# Fitting a minibinder to a YhgA-like helical surface

How do you grip a protein surface where oily side chains alternate with bare glycines and charged groups? A binder has to cover the hydrocarbon, fit against exposed backbone and leave each charge with either water or a partner. That is the problem posed by this largely helical site on a putative transposase from Selenomonas, a YhgA-like domain-containing protein.

The target sequence, possibly one domain of the protein: MKAHEREVMNMVGVEWDEKLFREAVFEDGLEQGLEQGRISAVLNMLKEKLPLEMIARISEMSVEKIREIGKTHSLL

The starting 77-residue minibinder: SLREKLKKAFIEESTKLFEIFLKEVNKTKDPEMKERIIRTAIKNAEFYINQGVKFGMKKEDLIEKFLKTKIKELKNQ

Modelled complex:
Amino acid sequence: MKAHEREVMNMVGVEWDEKLFREAVFEDGLEQGLEQGRISAVLNMLKEKLPLEMIARISEMSVEKIREIGKTHSLL
Amino acid sequence: SLREKLKKAFIEESTKLFEIFLKEVNKTKDPEMKERIIRTAIKNAEFYINQGVKFGMKKEDLIEKFLKTKIKELKNQ
Repeated sequence: MKAHEREVMNMVGVEWDEKLFREAVFEDGLEQGLEQGRISAVLNMLKEKLPLEMIARISEMSVEKIREIGKTHSLL
Repeated sequence: SLREKLKKAFIEESTKLFEIFLKEVNKTKDPEMKERIIRTAIKNAEFYINQGVKFGMKKEDLIEKFLKTKIKELKNQ
């Protein structure tokens, strides 16, 4: 970690532990990976033009959420 | 530990999703639609394998989990 980043954290009075910070970043990355994986699956299914009801069954998402994801990524 | 619980949840979610893809393939009669579902399943498995490697999981172990899921699904036909 760069020294100035640690110094800034100390200056704002945030008590921190480098090990706990690294663990939190790792754990957040895993949780984001799970969400990204489900979204990636929806995007790939939309690119393959699978029926929306099938995408909903596979992803366990509503058709409305799937349409939102598709529009956000210019696939619908 | 929380780290290990998250790794386990990651593996369980990825293999569950792969199993669902395989079940949809088995329900589908149209060969072109089967191929589309299979391509999507493989791309999704690849995504989870790449993410797992970033978090220190072995690529071979992840691949083996997906193969075991495929064998399990074939046995349940």

Every structure and every effect on binding described here is computed rather than measured.

The binder meets the target mainly through its first two helices. Each trial modifies the best design so far, called the parent, and is compared with it.

## Trial 1: Leu2→Phe and Leu6→Asn

Leu2→Phe and Leu6→Asn, early in the binder's first helix, come out level with the parent in the prediction. Both leucines originally rest against target Glu27. Phe2 only grazes it, Asn6 retains just the contact with target Leu30, and the pose shifts. New contacts along the second helix may compensate, but neither substitution is kept.

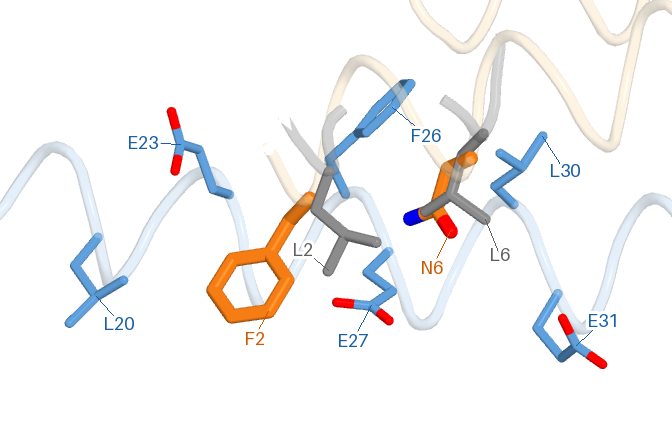
Leu2→Phe and Leu6→Asn, with old side chains in gray, new ones in orange, and target residues including Phe26, Glu27 and Leu30 in blue. Here and below, any dashes link polar atoms that lie close in one sampled model; the text goes by what most predictions agree on, which may be fewer bonds.

## Trial 2: Lys16→Tyr

The prediction is about even for Lys16→Tyr in the first helix, so the parent stays. Lysine's salt bridge to target Glu60 becomes a hydrogen bond and close packing with the same residue, apparently a fair exchange.

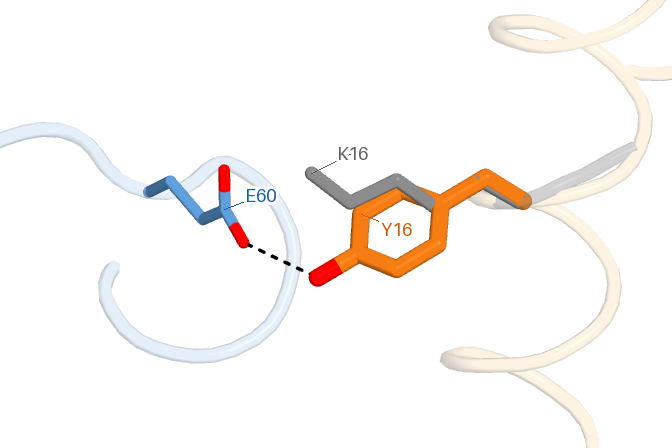
Lys16→Tyr beside target Glu60.

## Trial 3: Phe55→Leu

Phe55→Leu, in the second helix, ties with the parent in the prediction and is not adopted. The ring covers target Phe26, Gly29 and Leu30. Leucine misses the glycine but still reaches both hydrophobic side chains, which may be enough.

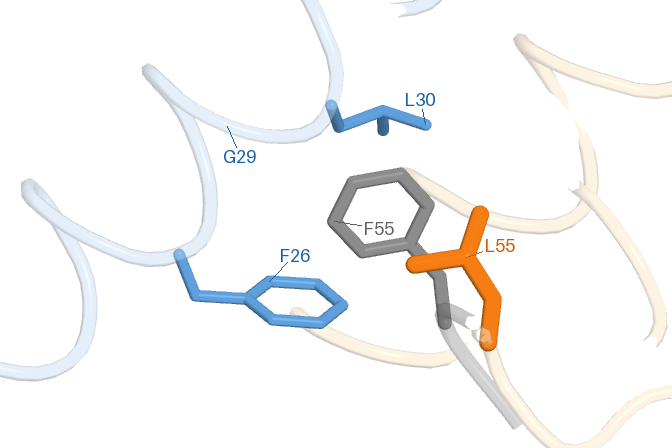
Phe55→Leu with target Phe26, Gly29 and Leu30.

## Trial 4: Leu2→Arg

Leu2→Arg comes out neither ahead nor behind in the prediction, leaving the parent in place. Contact with target Glu27 gives way to a salt bridge with target Glu31. Water competes for both charges in such a pair, which could explain the lack of benefit.

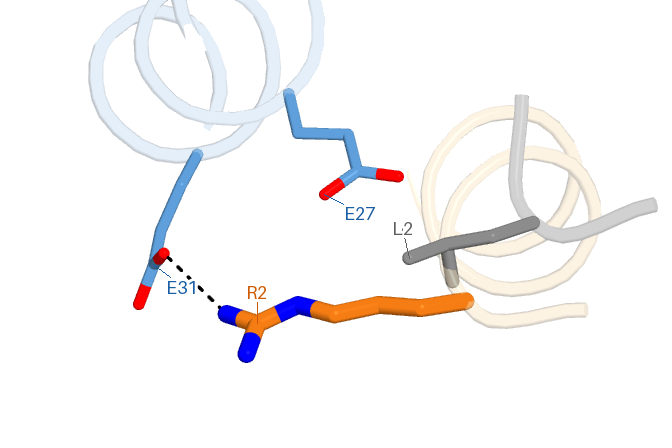
Leu2→Arg near target Glu27 and Glu31.

## Trial 5: Leu6→Arg

With Leu6→Arg, the design comes out far ahead in the prediction and becomes the parent. Leucine lies against target Glu27 and Leu30, whereas arginine lies along target Phe26 and Glu27. Its long hydrocarbon stem and positive tip plausibly suit an aromatic ring beside an acid.

The changes spread, too: binder Phe21 now reaches target Ala41 and binder Tyr48 engages target Leu34, while binder Glu13 loses its salt bridge to target Arg38. The benefit may therefore be more than local.

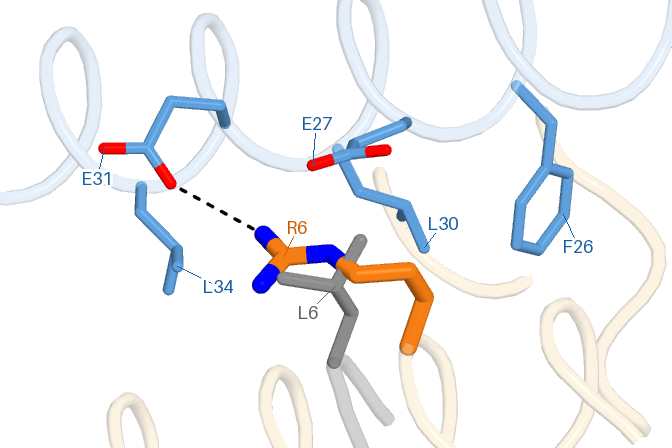
Leu6→Arg among target Phe26, Glu27, Leu30, Glu31 and Leu34.

## Trial 6: Arg36→Asn

Arg36→Asn, in the second helix, falls far behind in the prediction and is dropped. Arginine spans target Glu48 and Leu50. Asparagine stays against that glutamate and hydrogen-bonds to its backbone, but no longer touches the leucine. The lost reach and positive charge probably outweigh the new bond.

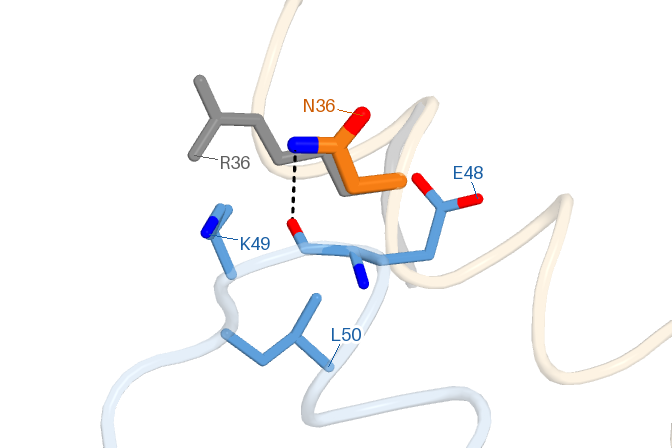
Arg36→Asn with target Glu48, Lys49 and Leu50.

## Trial 7: Arg3→Lys and Glu13→Gln

Together, the first-helix substitutions Arg3→Lys and Glu13→Gln come out far behind in the prediction, and both are discarded. Lys3 still touches target Phe26 but lacks arginine's salt bridge and backbone hydrogen bond to target Glu23. Gln13 remains against target Leu34 and adds a hydrogen bond to its backbone. The lost bridge is a possible cause, though the two effects cannot be separated.

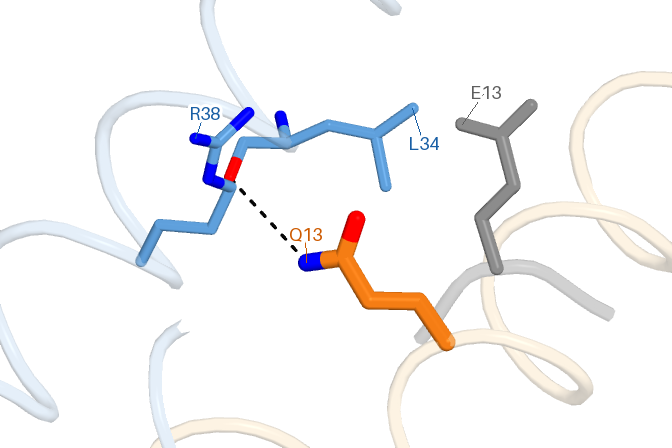
Glu13→Gln beside target Leu34 and Arg38.

## Trial 8: Asn44→Phe

The prediction puts Asn44→Phe, in the binder's second helix, far behind, so asparagine stays. Its hydrogen bond to the backbone of target Gly37 is replaced by a ring contact with target Ala41, and nearby binder residues lose contacts as well. Glycine leaves the backbone accessible to a small polar group, and a bulky ring probably spoils that close fit.

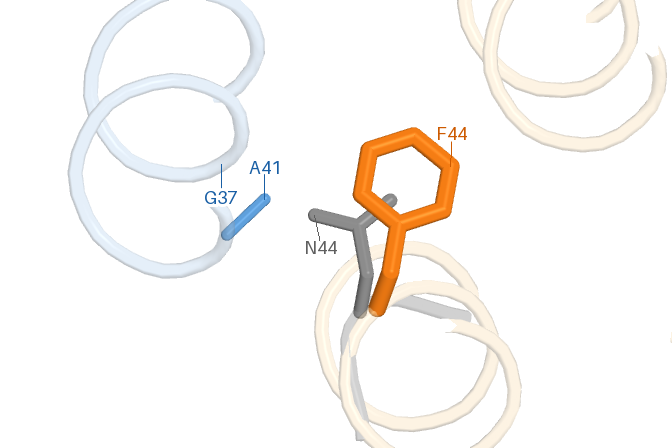
Binder Asn44→Phe opposite target Gly37 and Ala41.

## Trial 9: Tyr48→Ser

One helical turn along, Tyr48→Ser comes out behind in the prediction and is set aside. Tyrosine covers target Leu34 and Gly37 and hydrogen-bonds to the target backbone at Leu34 and Arg38. Serine, apparently too short, makes no lasting contact. Binder Asn44 also loses its bond to target Gly37.

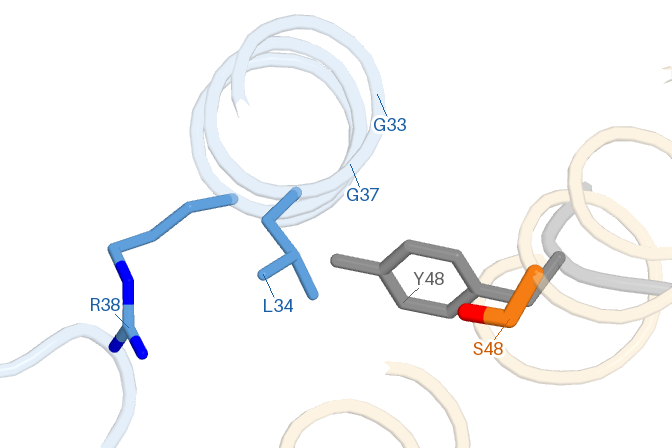
Tyr48→Ser with target Gly33, Leu34, Gly37 and Arg38.

## Trial 10: Tyr48→Trp

Tyr48→Trp lands far behind in the prediction, and the parent stands. Tryptophan still covers target Leu34 and Gly37, without tyrosine's hydrogen bonds. Binder Phe21 and Arg36 lose contacts farther away, suggesting that the larger ring disturbs how the helices sit.

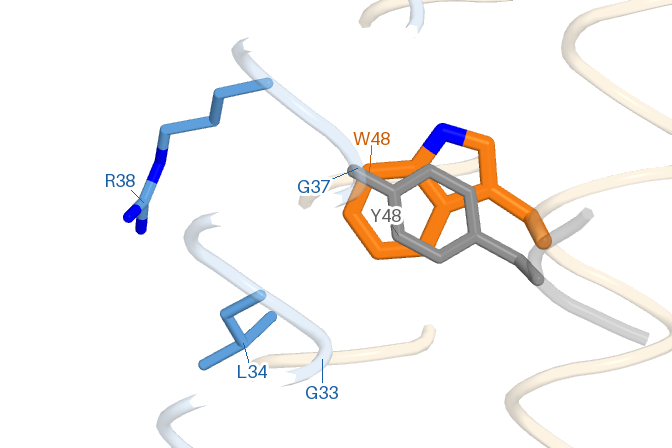
Tyr48→Trp with target Gly33, Leu34, Gly37 and Arg38.

## Trial 11: Lys7→Leu and Phe55→Tyr

Combining Lys7→Leu in the first helix with Phe55→Tyr in the second leaves the design far behind in the prediction, so neither carries forward. Lys7 rests on target Phe26, while Leu7 merely brushes target Leu30. Tyr55 keeps target Phe26 and Leu30 but loses Gly29. The pose moves, and binder Asn44 loses its bond to the target backbone. Either substitution, or both, could be responsible.

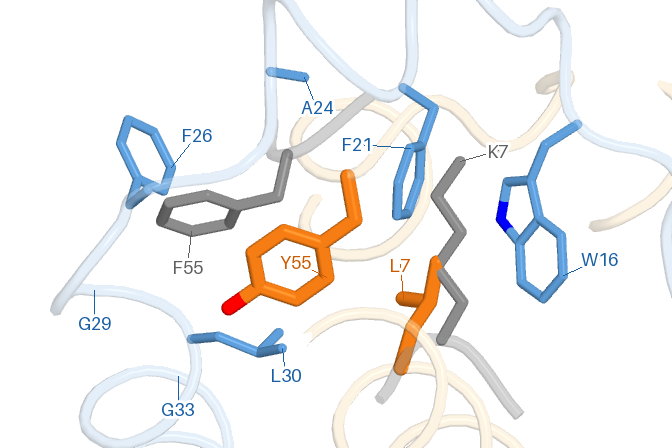
Lys7→Leu and Phe55→Tyr, with the old binder overlaid on the new pose, near target residues including Phe26, Gly29 and Leu30.

## Trial 12: Tyr48→Phe and Met57→Leu

Tyr48→Phe, paired with Met57→Leu in the loop after the second helix, comes out ahead in the prediction, and both enter the parent. Phe48 covers target Leu34 and Gly37 without the hydrogen bonds, and Leu57 touches target Leu30 as methionine does. Binder Glu13 regains its bridge to target Arg38, and binder Asn44 meets target Ala41.

Neither substitution can take sole credit. Still, tyrosine's hydrogen bonds look dispensable here, which points to size or shape as the trouble with serine and tryptophan.

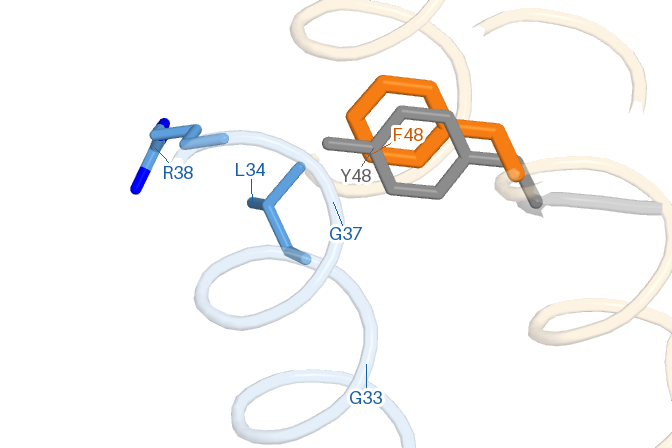
Tyr48→Phe with target Gly33, Leu34, Gly37 and Arg38.

## Trial 13: Ile20→Met

In the first helix, Ile20→Met moves ahead in the prediction and is kept. Isoleucine touches target Ile58 and Glu60, and methionine only Ile58. Elsewhere, binder Lys43 regains contact with target Asn44. A flexible, unbranched side chain may settle more comfortably here, but the contacts alone do not explain the gain.

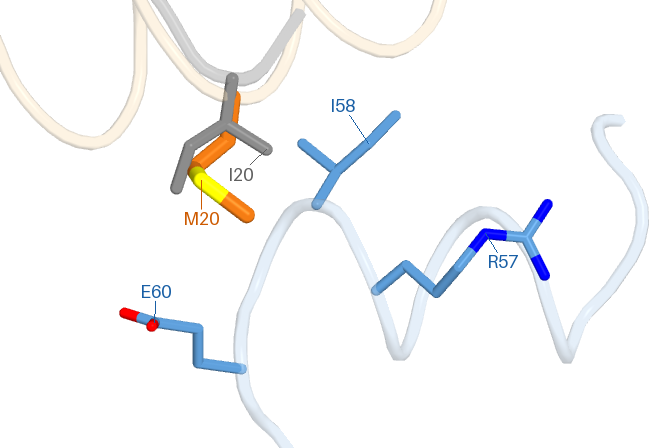
Ile20→Met near target Arg57, Ile58 and Glu60.

## Trial 14: Met20→Ile and Lys70→Tyr

Met20→Ile plus Lys70→Tyr comes out far behind in the prediction, and the parent is unchanged. Binder residue 20 still touches target Ile58, while residue 70, in the third helix, has no stable target contact in either form. Binder Gln51 loses a hydrogen bond to target Gln36. Undoing the methionine probably explains part of the drop, and Tyr70 may add an indirect cost.

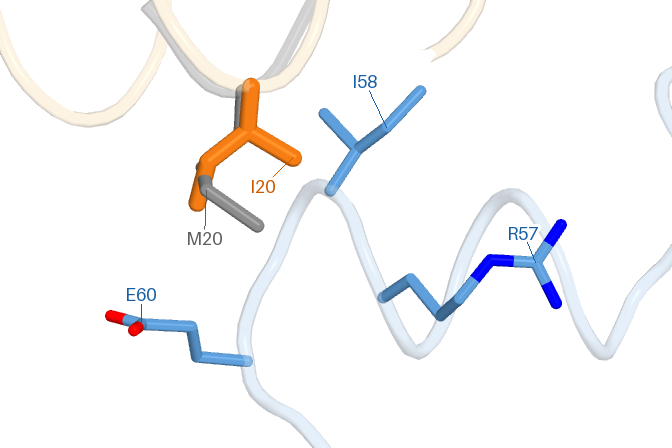
Met20→Ile near target Arg57, Ile58 and Glu60.

## Trial 15: Gly52→Leu

Gly52→Leu, in the second helix, ends up behind in the prediction and is not retained. Glycine only skims target Leu30, and leucine finds no consistent partner. Binder Lys43, Asn44 and Phe47 each lose a contact, so the added bulk may nudge this helix out of position.

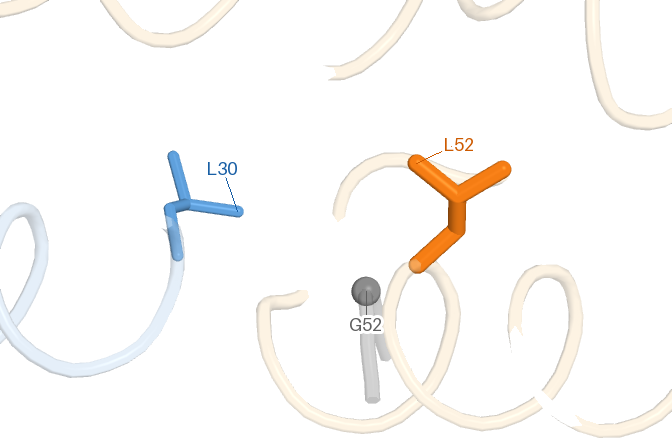
Gly52→Leu beside target Leu30.

## Trial 16: Arg39→Lys

For Arg39→Lys, also in the second helix, the prediction is roughly a draw, and arginine stays. Lysine preserves the salt bridge to target Glu48 and also lies against that residue. Either positive side chain seems to serve.

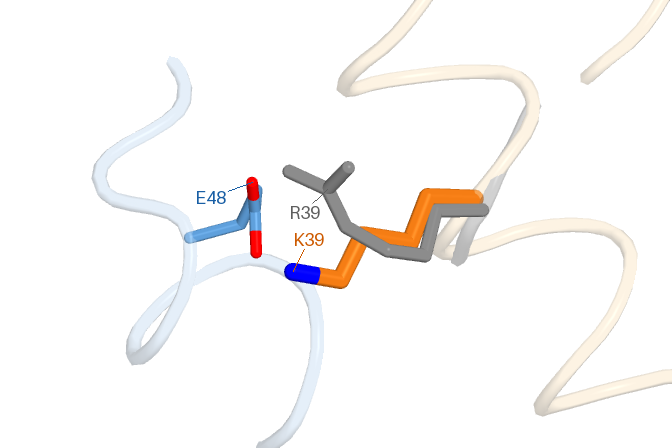
Arg39→Lys beside target Glu48.

## What this target wants from a binder

The best design carries Leu6→Arg, Ile20→Met, Tyr48→Phe and Met57→Leu. It comes out far ahead of the start in the prediction, with a confidently modelled interface.

Its sequence: SLREKRKKAFIEESTKLFEMFLKEVNKTKDPEMKERIIRTAIKNAEFFINQGVKFGLKKEDLIEKFLKTKIKELKNQ

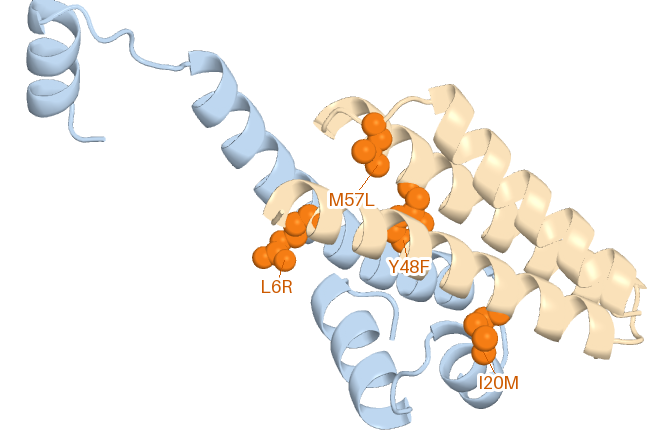
The final complex, with the target pale blue, the binder pale orange and side chains that differ from the start as orange spheres.

The predictions favor a long hydrophobic seam. At one end, binder Phe10, Phe55 and Leu57 cover the patch formed by target Phe26, Leu30 and Leu34, with leucine also tolerated at binder position 55. At the other, binder Leu17, Met20 and Phe21 gather around target Ile58, with methionine preferred to isoleucine at 20.

Between them, around target Gly37, fit appears especially important. The favored binder has a small polar asparagine at 44, a single aromatic ring at 48 and glycine at 52. Along the edges, it has long positive side chains near the target's glutamates: arginine at 6 and 36, and arginine or lysine at 39.

The predictions argue against adding bulk at binder positions 44, 48 or 52, and against short polar replacements at 36 or 48. They also give little reason to chase a new hydrogen bond or salt bridge at the expense of existing packing.